# Shaping a minibinder against a Pirellulaceae protein

The target is a carboxypeptidase regulatory-like domain-containing protein from Pirellulaceae, or possibly one domain of it. The site combines several strands with surrounding loops, mixing hydrophobic and charged side chains.

Target sequence: MRNLLVALSVAMAVVTFGCNSSSGPESYPISGTVLFGDKPVPAGSIMLTPDVSEGNSGMAVSIDIVDGKFNSNTAKSGHVGGPHIVKIVGLNGKGDDDLFPKGQMLFPDYEMSLDLPKEASEQELKVPGDLKMPKRSSKLPATS

The binder has 78 residues and three helices.

Starting sequence: SEAERRFREDLRKLRRKYVKRYERAKTYEERERVMREFREELSKILKKYGFSLEGLGPIPEDPPYTQLVVVLYRVQNQ

Here is the predicted structure of the unmutated complex.
């Protein structure tokens, strides 16, 4: 409407946050929630791996789950966008076992495909609530 | 079983050695170093029982307590 619009345009031309504003940026922020059925997953990790079978490439990223939430600002980087395999490990958060400070697994290893936006985004990751942990087995070999 | 008891004790020693170091790490470089040492020791334990990290499938890169849980689960349910 006024000379302010011209000034804003000049500022954008001078301060480019990379070519096309996102060039540094095969590192897009992601945050959100992780559910097992309807319940928040207390602890664990998600791994975002670019899906090579869908033509994607780039580095995988692991993000901690804290109280049902995750945010890539706690990881080494964001994601590269596009198709990913998302692998989720959830822990029950009841860690008083000498070996399991964040508890035991809530569900078997779970993965799903997700096409991640090439921009900052928020995701709700749902693990089917009817997954059951298999019965434990004592198949370790005897060692000397 | 006796083998399972010894394996869990080996993992328990590894947890005691590395989880606090991981939690104290203040930089990404320190965290990476801790995790590299942890995975080296975890690999030695696994080899002793006939396993390898590579043979157990994909595992999150950190934190160490998540890795320990996943490793125990996969070894027991291979």
């Amino acid at each position: 409407m006024r000379n302010l619009l011209v000034a804003l345009s000049v500022a954008m031309a001078v301060v480019t946050f990379g070519c096309n504003s996102s060039s540094g940026p095969e590192s897009y922020p992601i945050s959100g929630t992780v559910l097992f059925g309807d319940k928040p997953v207390p602890a664990g990790s998600i791994m975002l791996t670019p899906d090579v079978s869908e033509g994607n490439s780039g580095m995988a990223v692991s993000i901690d789950i804290v109280d049902g939430k995750f945010n890539s600002n706690t990881a080494k980087s964001g994601h590269v966008g596009g198709p990913h395999i998302v692998k989720i490990v959830g822990l029950n958060g009841k860690g008083d076992d000498d070996l399991f400070p964040k508890g035991q697994m809530l569900f078997p290893d779970y993965e799903m495909s997700l096409d991640l936006p090439k921009e900052a985004s928020e995701q709700e990751l749902k693990v089917p609530g009817d997954l059951k942990m298999p019965k434990r087995s004592s198949k370790l070999p005897a060692t000397s | 079983s006796e083998a399972e008891r010894r394996f869990r004790e080996d993992l328990r020693k590894l947890r005691r050695k590395y989880v606090k170091r991981y939690e104290r790490a203040k930089t990404y470089e320190e965290r990476e170093r801790v995790m590299r040492e942890f995975r080296e020791e975890l690999s030695k334990i696994l080899k002793k029982y006939g396993f390898s990290l590579e043979g157990l499938g994909p595992i999150p890169e950190d934190p160490p307590y998540t890795q320990l849980v996943v490793v125990l689960y996969r070894v027991q349910n291979q």

Every structure and outcome here comes from computational prediction, with nothing measured in a lab. Each candidate is made from, and compared with, the best design so far.

## The binder's loop and third helix

Problem: What happens with Phe51Ile, in the loop between helices 2 and 3, plus Arg74Asn in helix 3?

Solution: Predicted binding is reduced, so the starting design stays. Phe51 originally rests against target Leu140, and Arg74 forms a salt bridge with target Asp109. Either loss could matter, but the candidate cannot be placed reliably, so its contacts are unknown.

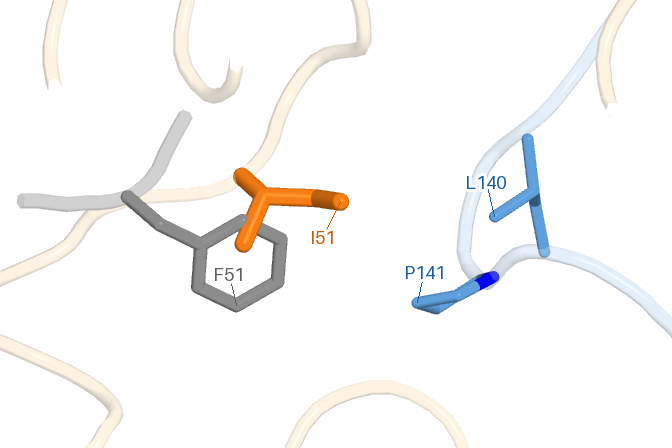
Phe51Ile, with the old side chain in gray, the new one in orange, and target Leu140 and Pro141 in blue. Throughout, dashed lines are the polar contacts of just the one model drawn; only those that persist from model to model count as bonds in the text.

Problem: What does Pro63Arg do in the same loop?

Solution: The modelled interface improves greatly, and the edit is kept. Proline only grazes the target, whereas arginine hydrogen-bonds to target Ser45 and Ser62 and forms a salt bridge with target Asp64. A long, positive side chain appears well suited to this patch of hydroxyl and carboxylate groups.

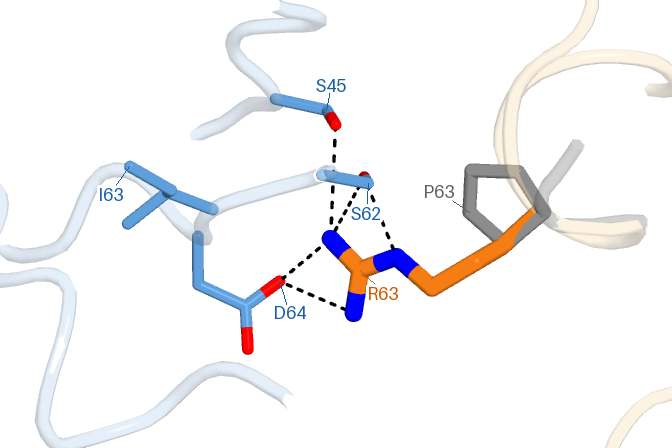
Pro63Arg near target Ser45, Ser62 and Asp64, with the old binder overlaid on the new pose.

Problem: How does the neighbouring loop edit Asp62Gln fare?

Solution: It gives a better predicted binder and is carried forward. Aspartate hydrogen-bonds to target Ser45 and Ser62. Glutamine keeps the Ser45 bond, reaches the backbone of target Lys87 and lies against target Val89. Its extra length may help, as may removing a negative charge near target Asp64.

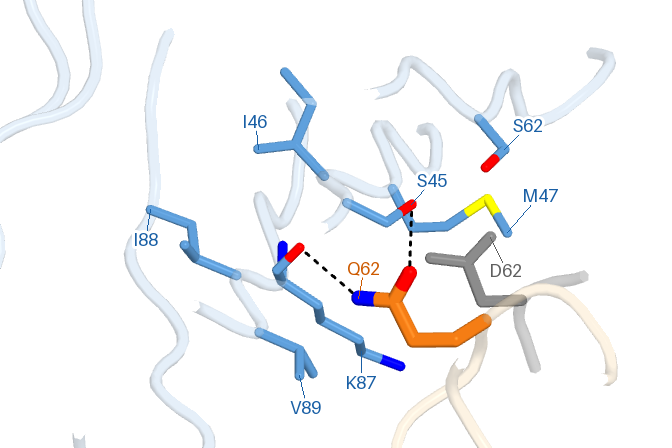
Asp62Gln among target Ser45, Met47, Ser62, Lys87 and Val89.

Problem: What follows from Glu4Ser in helix 1, Lys48Thr in helix 2, and Val69Ile and Tyr73Ala in helix 3?

Solution: Predicted binding is sharply reduced. Tyr73 sits against target Met105, Met133 and Pro134, a hydrophobic patch that alanine hardly reaches. Ser4 largely gives up target Leu140, while Ile69 adds target Met105 and position 48 stays peripheral. The missing ring is a plausible cause, though it is not tested alone.

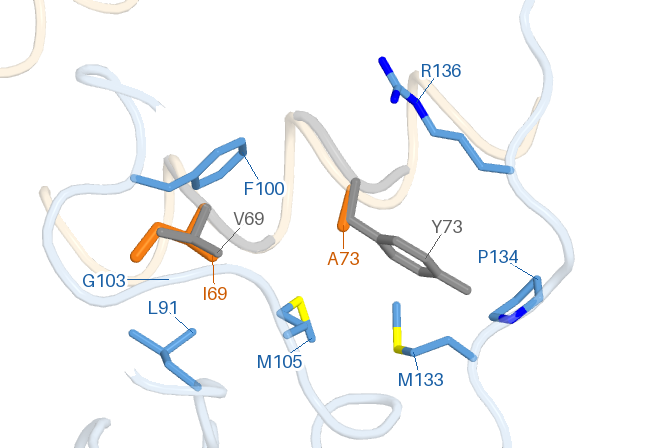
Val69Ile and Tyr73Ala with target Leu91, Phe100, Met105, Met133 and Pro134.

Problem: What is the effect of Thr66Asp in helix 3?

Solution: The candidate is predicted to bind more weakly. Threonine touches target Ser45 and Val89, and aspartate keeps Val89 while hydrogen-bonding to Ser45. That bond probably fails to repay the cost of putting a charge beside a hydrophobic residue.

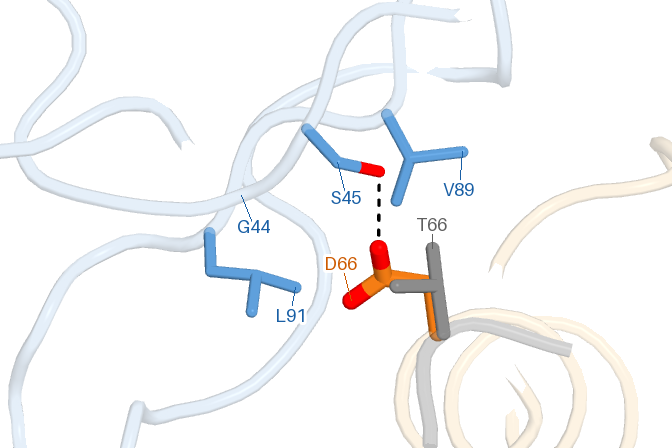
Thr66Asp beside target Ser45, Val89 and Leu91.

Problem: How do the loop edits Phe51Leu, Gln62Gly and Arg63Pro combine with Gln76Met in helix 3?

Solution: The modelled interface deteriorates badly. Gly62 and Pro63 lose the hydrogen bonds to the target's strands and the salt bridge with its Asp64. Leu51 lets go of target Pro141, and the backbone pairing at binder position 76 moves from target Ser138 to Ser137. Undoing the earlier loop gains likely explains much of the drop.

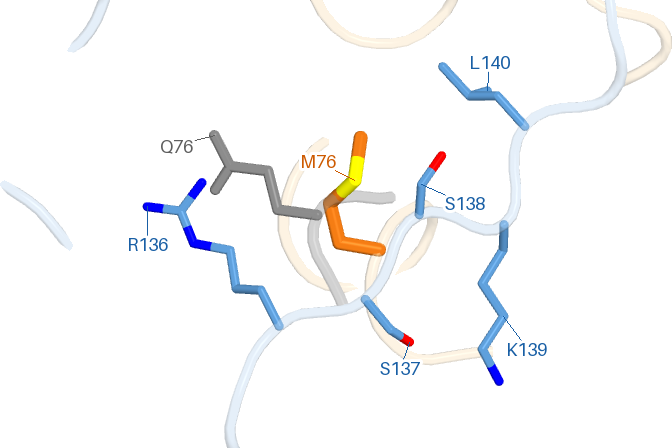
Gln76Met alongside the target stretch from Arg136 to Leu140.

Problem: What about Arg6Tyr in helix 1 with Arg63His in the loop?

Solution: This is a far poorer predicted binder. Position 6 only skims the target with either residue. Histidine, shorter than arginine and mostly uncharged, loses the bonds to target Ser45, Ser62 and Asp64, which makes it the likelier cause.

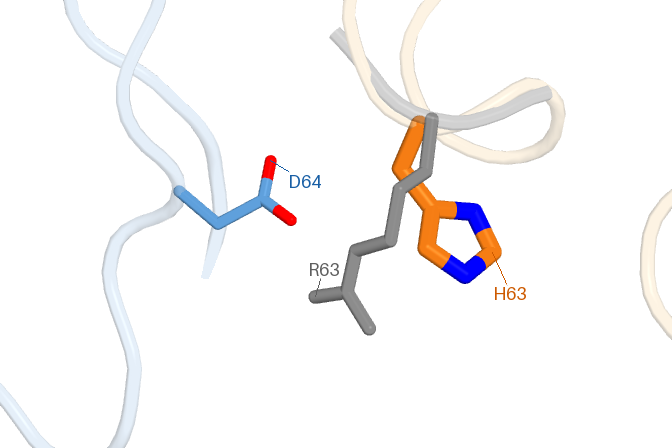
Arg63His near target Asp64, with the old binder superimposed on the new pose.

Problem: What comes of Lys48Arg in helix 2 and Glu61Leu in the loop?

Solution: Predicted binding falls steeply. Glu61 touches target Met47, hydrogen-bonds to target Thr49 and pairs with target Lys87, while leucine merely brushes Met47. Position 48 remains marginal, so the loss of those polar partners, with little packing in return, is the probable explanation.

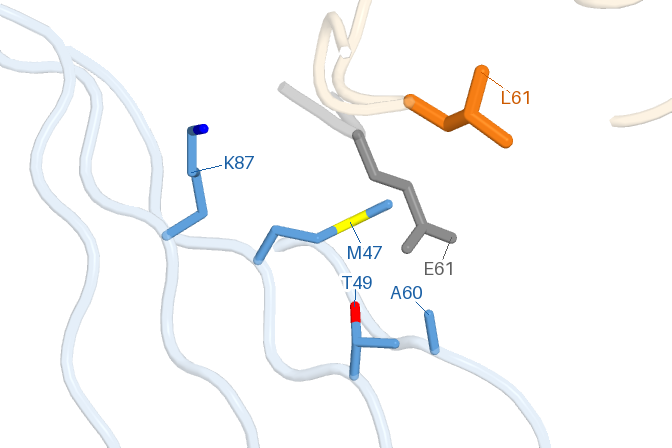
Glu61Leu with target Met47, Thr49, Ala60 and Lys87.

## The flanks of the interface

Problem: How does reversing a charge in helix 2, with Arg31Glu, play out?

Solution: The candidate is predicted to bind much more weakly. Arg31 lies close to the similarly charged target Lys76, and glutamate turns that apparent repulsion into a salt bridge, so the local chemistry does not explain the result. Elsewhere, binder Glu23 and Tyr28 lose hydrogen bonds to target Lys76 and Ala60, respectively, which may reflect a wider disturbance.

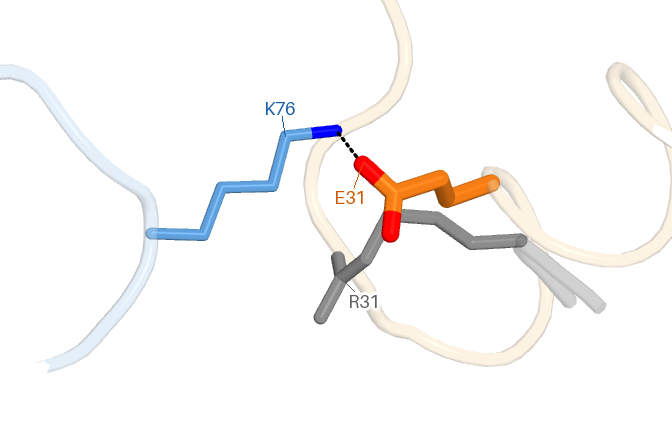
Arg31Glu next to target Lys76.

Problem: What do Ala3Lys in helix 1 and Glu29Leu in helix 2 do together?

Solution: They make a poorer predicted binder. Ala3 nestles against target Ala142, whereas lysine only brushes target Thr143 and Ser144. Position 29 has no consistent contact before or after. A small residue may fit position 3 better, but an indirect effect of Leu29 is also possible.

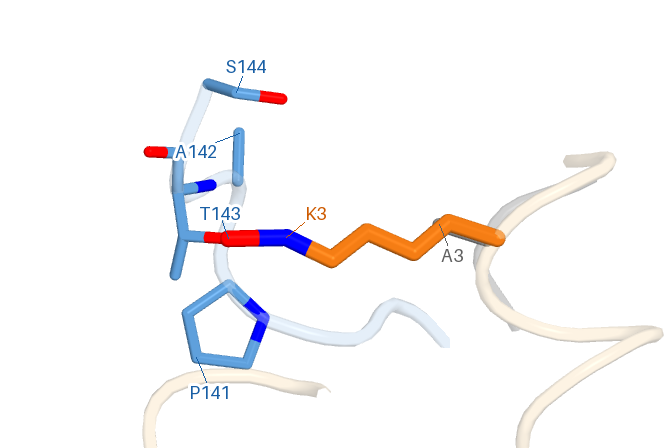
Ala3Lys beside target Pro141, Ala142, Thr143 and Ser144.

Problem: What results from Phe7Gly and Arg8Leu in helix 1, Phe51Tyr in the loop and Val75Phe in helix 3?

Solution: Predicted binding is greatly reduced, and no dependable arrangement of the complex emerges. Beforehand, Arg8 pairs with target Asp97 and leans on target Leu99, while Phe51 and Val75 meet target Pro141 and Leu140. Leucine cannot make that salt bridge, and glycine tends to destabilize helices, but the individual effects cannot be separated.

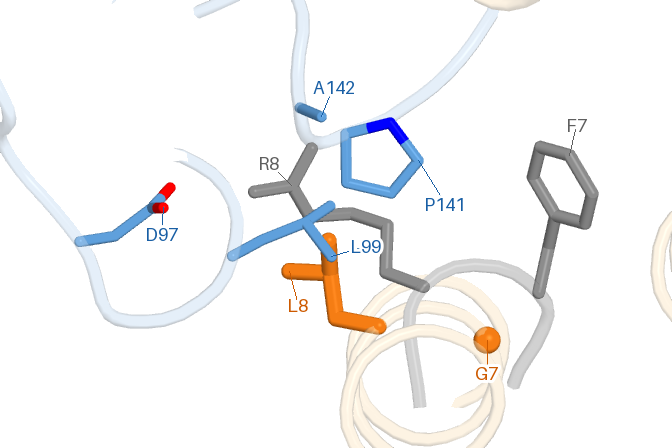
Arg8Leu and Phe7Gly with target Asp97, Leu99, Pro141 and Ala142.

Problem: How does Gln76Ile, near the end of helix 3, fare?

Solution: The modelled interface deteriorates markedly. Gln76 makes backbone hydrogen bonds with target Ser138, which isoleucine trades for contact with target Arg136. A side chain branched so near the main chain may disfavor the geometry that this pairing needs.

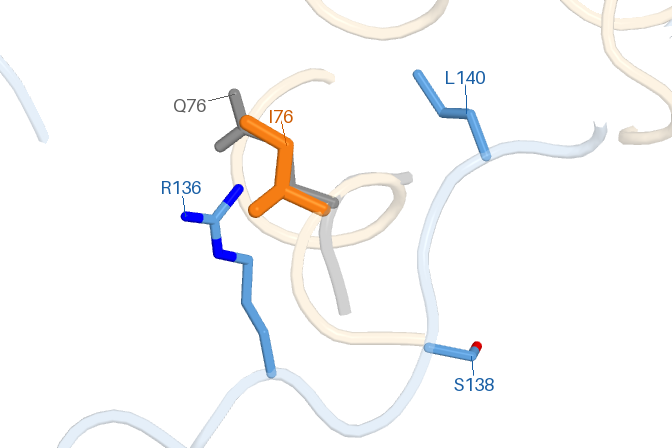
Gln76Ile near target Arg136, Ser138 and Leu140.

Problem: What happens when Glu23Trp in helix 1 accompanies Arg63Leu in the loop?

Solution: Predicted binding is reduced. Trp23 keeps a backbone hydrogen bond to target Lys76 and adds packing against it and target Ala75. Leu63 still touches target Ser62, but supplies neither hydrogen bonds nor a charge for target Asp64. That loss seems to outweigh anything tryptophan adds.

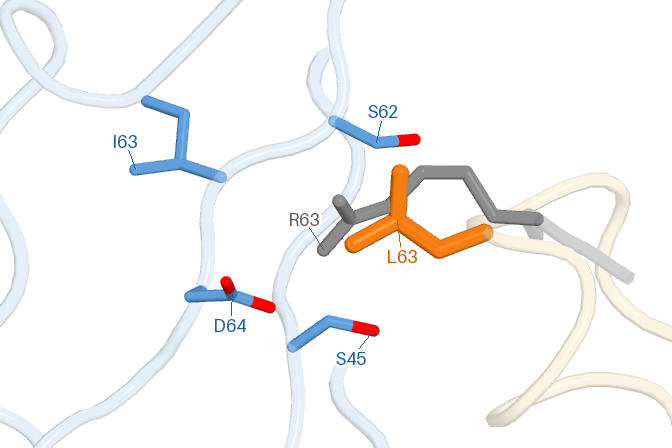
Arg63Leu with target Ser45, Ser62, Ile63 and Asp64.

## Around the target's hydrophobic patches

Problem: What is the effect of Pro60Asp and Glu61Phe in the loop, with Val69Glu and Tyr73Phe in helix 3?

Solution: The candidate is predicted to bind more tightly, and all four edits are kept. The binder shifts, and position 60 leaves target Asp109 to take over Glu61's salt bridge with target Lys87. Phe61 spreads across target Met47, Lys87 and Val89. This division of labor may explain why replacing Glu61 is tolerated here, unlike in the leucine candidate.

Glu69 retains target Leu91 but loses Phe100, and Phe73 stays on target Met105 and Met133 while exchanging Pro134 for Pro108. No single edit can take the credit.

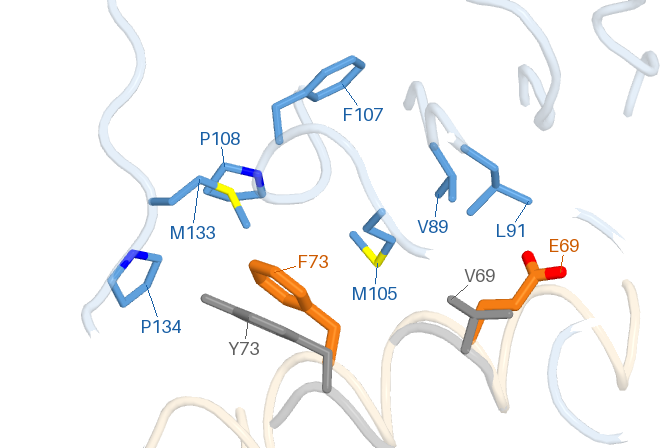
Tyr73Phe and Val69Glu with target Leu91, Met105, Pro108, Met133 and Pro134.

Problem: What do Tyr65Asp and Leu72Tyr, both in helix 3, bring?

Solution: Predicted binding is improved, and both carry forward. Neither residue at position 65 holds a lasting contact here. Leu72 touches target Leu99 and Phe100, and tyrosine keeps only Phe100, perhaps benefiting from contact between aromatic rings. The gain could also be indirect, since binder Arg8 acquires a salt bridge with target Asp96 and binder Arg15 a hydrogen bond to the backbone of target Leu99.

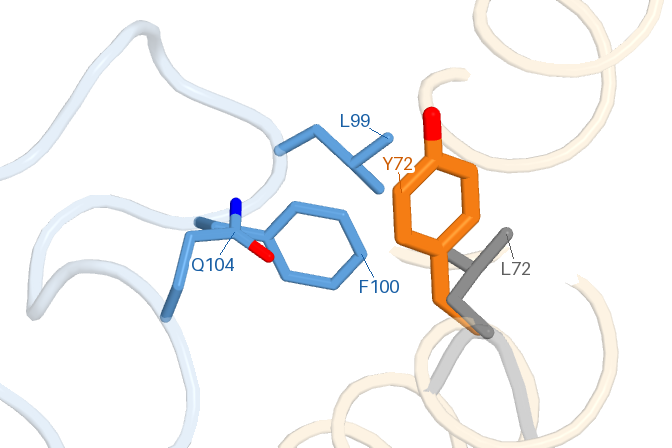
Leu72Tyr beside target Leu99, Phe100 and Gln104.

Problem: How does the loop respond to Phe51Arg?

Solution: Predicted binding is essentially unchanged, and the edit is not adopted. Phenylalanine's packing against target Leu140 and Pro141 gives way to a hydrogen bond with target Ser138. The two kinds of contact may roughly balance.

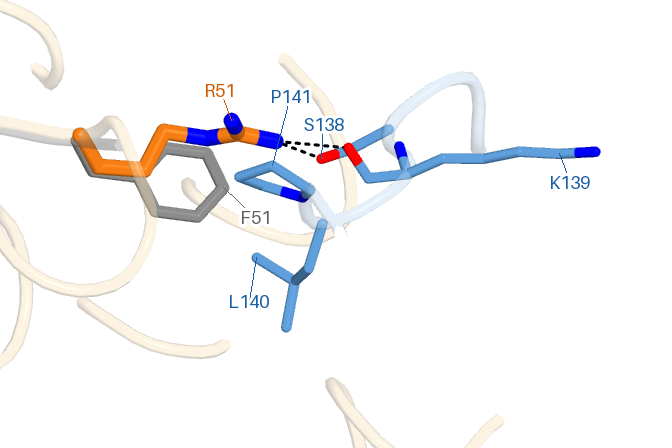
Phe51Arg with target Ser138, Lys139, Leu140 and Pro141.

## The whole interface

The best design overall is the Tyr65Asp and Leu72Tyr candidate, which also carries Pro60Asp, Glu61Phe, Asp62Gln, Pro63Arg, Val69Glu and Tyr73Phe. It is a far better predicted binder than the starting design, and its interface is modelled with confidence.

Final sequence: SEAERRFREDLRKLRRKYVKRYERAKTYEERERVMREFREELSKILKKYGFSLEGLGPIDFQRPDTQLEVVYFRVQNQ

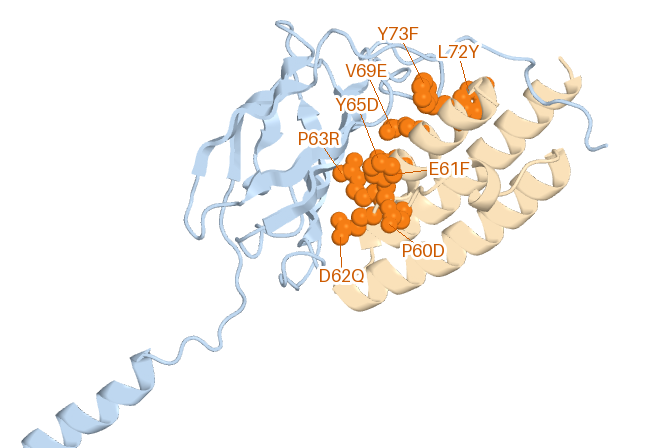
The final complex, with the target in pale blue, the binder in pale orange and side chains that differ from the start as orange spheres.

The predictions favor a binder loop with long polar side chains that reach the target's strands. The clearest evidence is for Arg63, facing target Ser62 and Asp64, followed by Gln62, as each helps in a single edit. An acidic partner for target Lys87 also appears useful, supplied here by Asp60 with the ring of Phe61 packed alongside.

In helix 3, the favored design places uncharged Thr66 and Val70 against target Val89, Tyr72 against target Phe100, and an aromatic residue at position 73 against target Met105 and Met133. Binder Arg74 pairs with target Asp109. From helix 1, Arg8, Arg12 and Arg16 meet the target's acidic run of Asp96 to Asp98, while Phe7 and Leu11 cover target Leu140 and Leu99. Most of these preferences rest on modelled contacts or grouped edits, so they are less certain.

The predictions argue against replacing binder Arg63, shrinking position 73, or stripping target Lys87 of its partner. They also disfavor aspartate at binder position 66, isoleucine at 76 and glutamate at 31, even though each makes a new interaction with the target.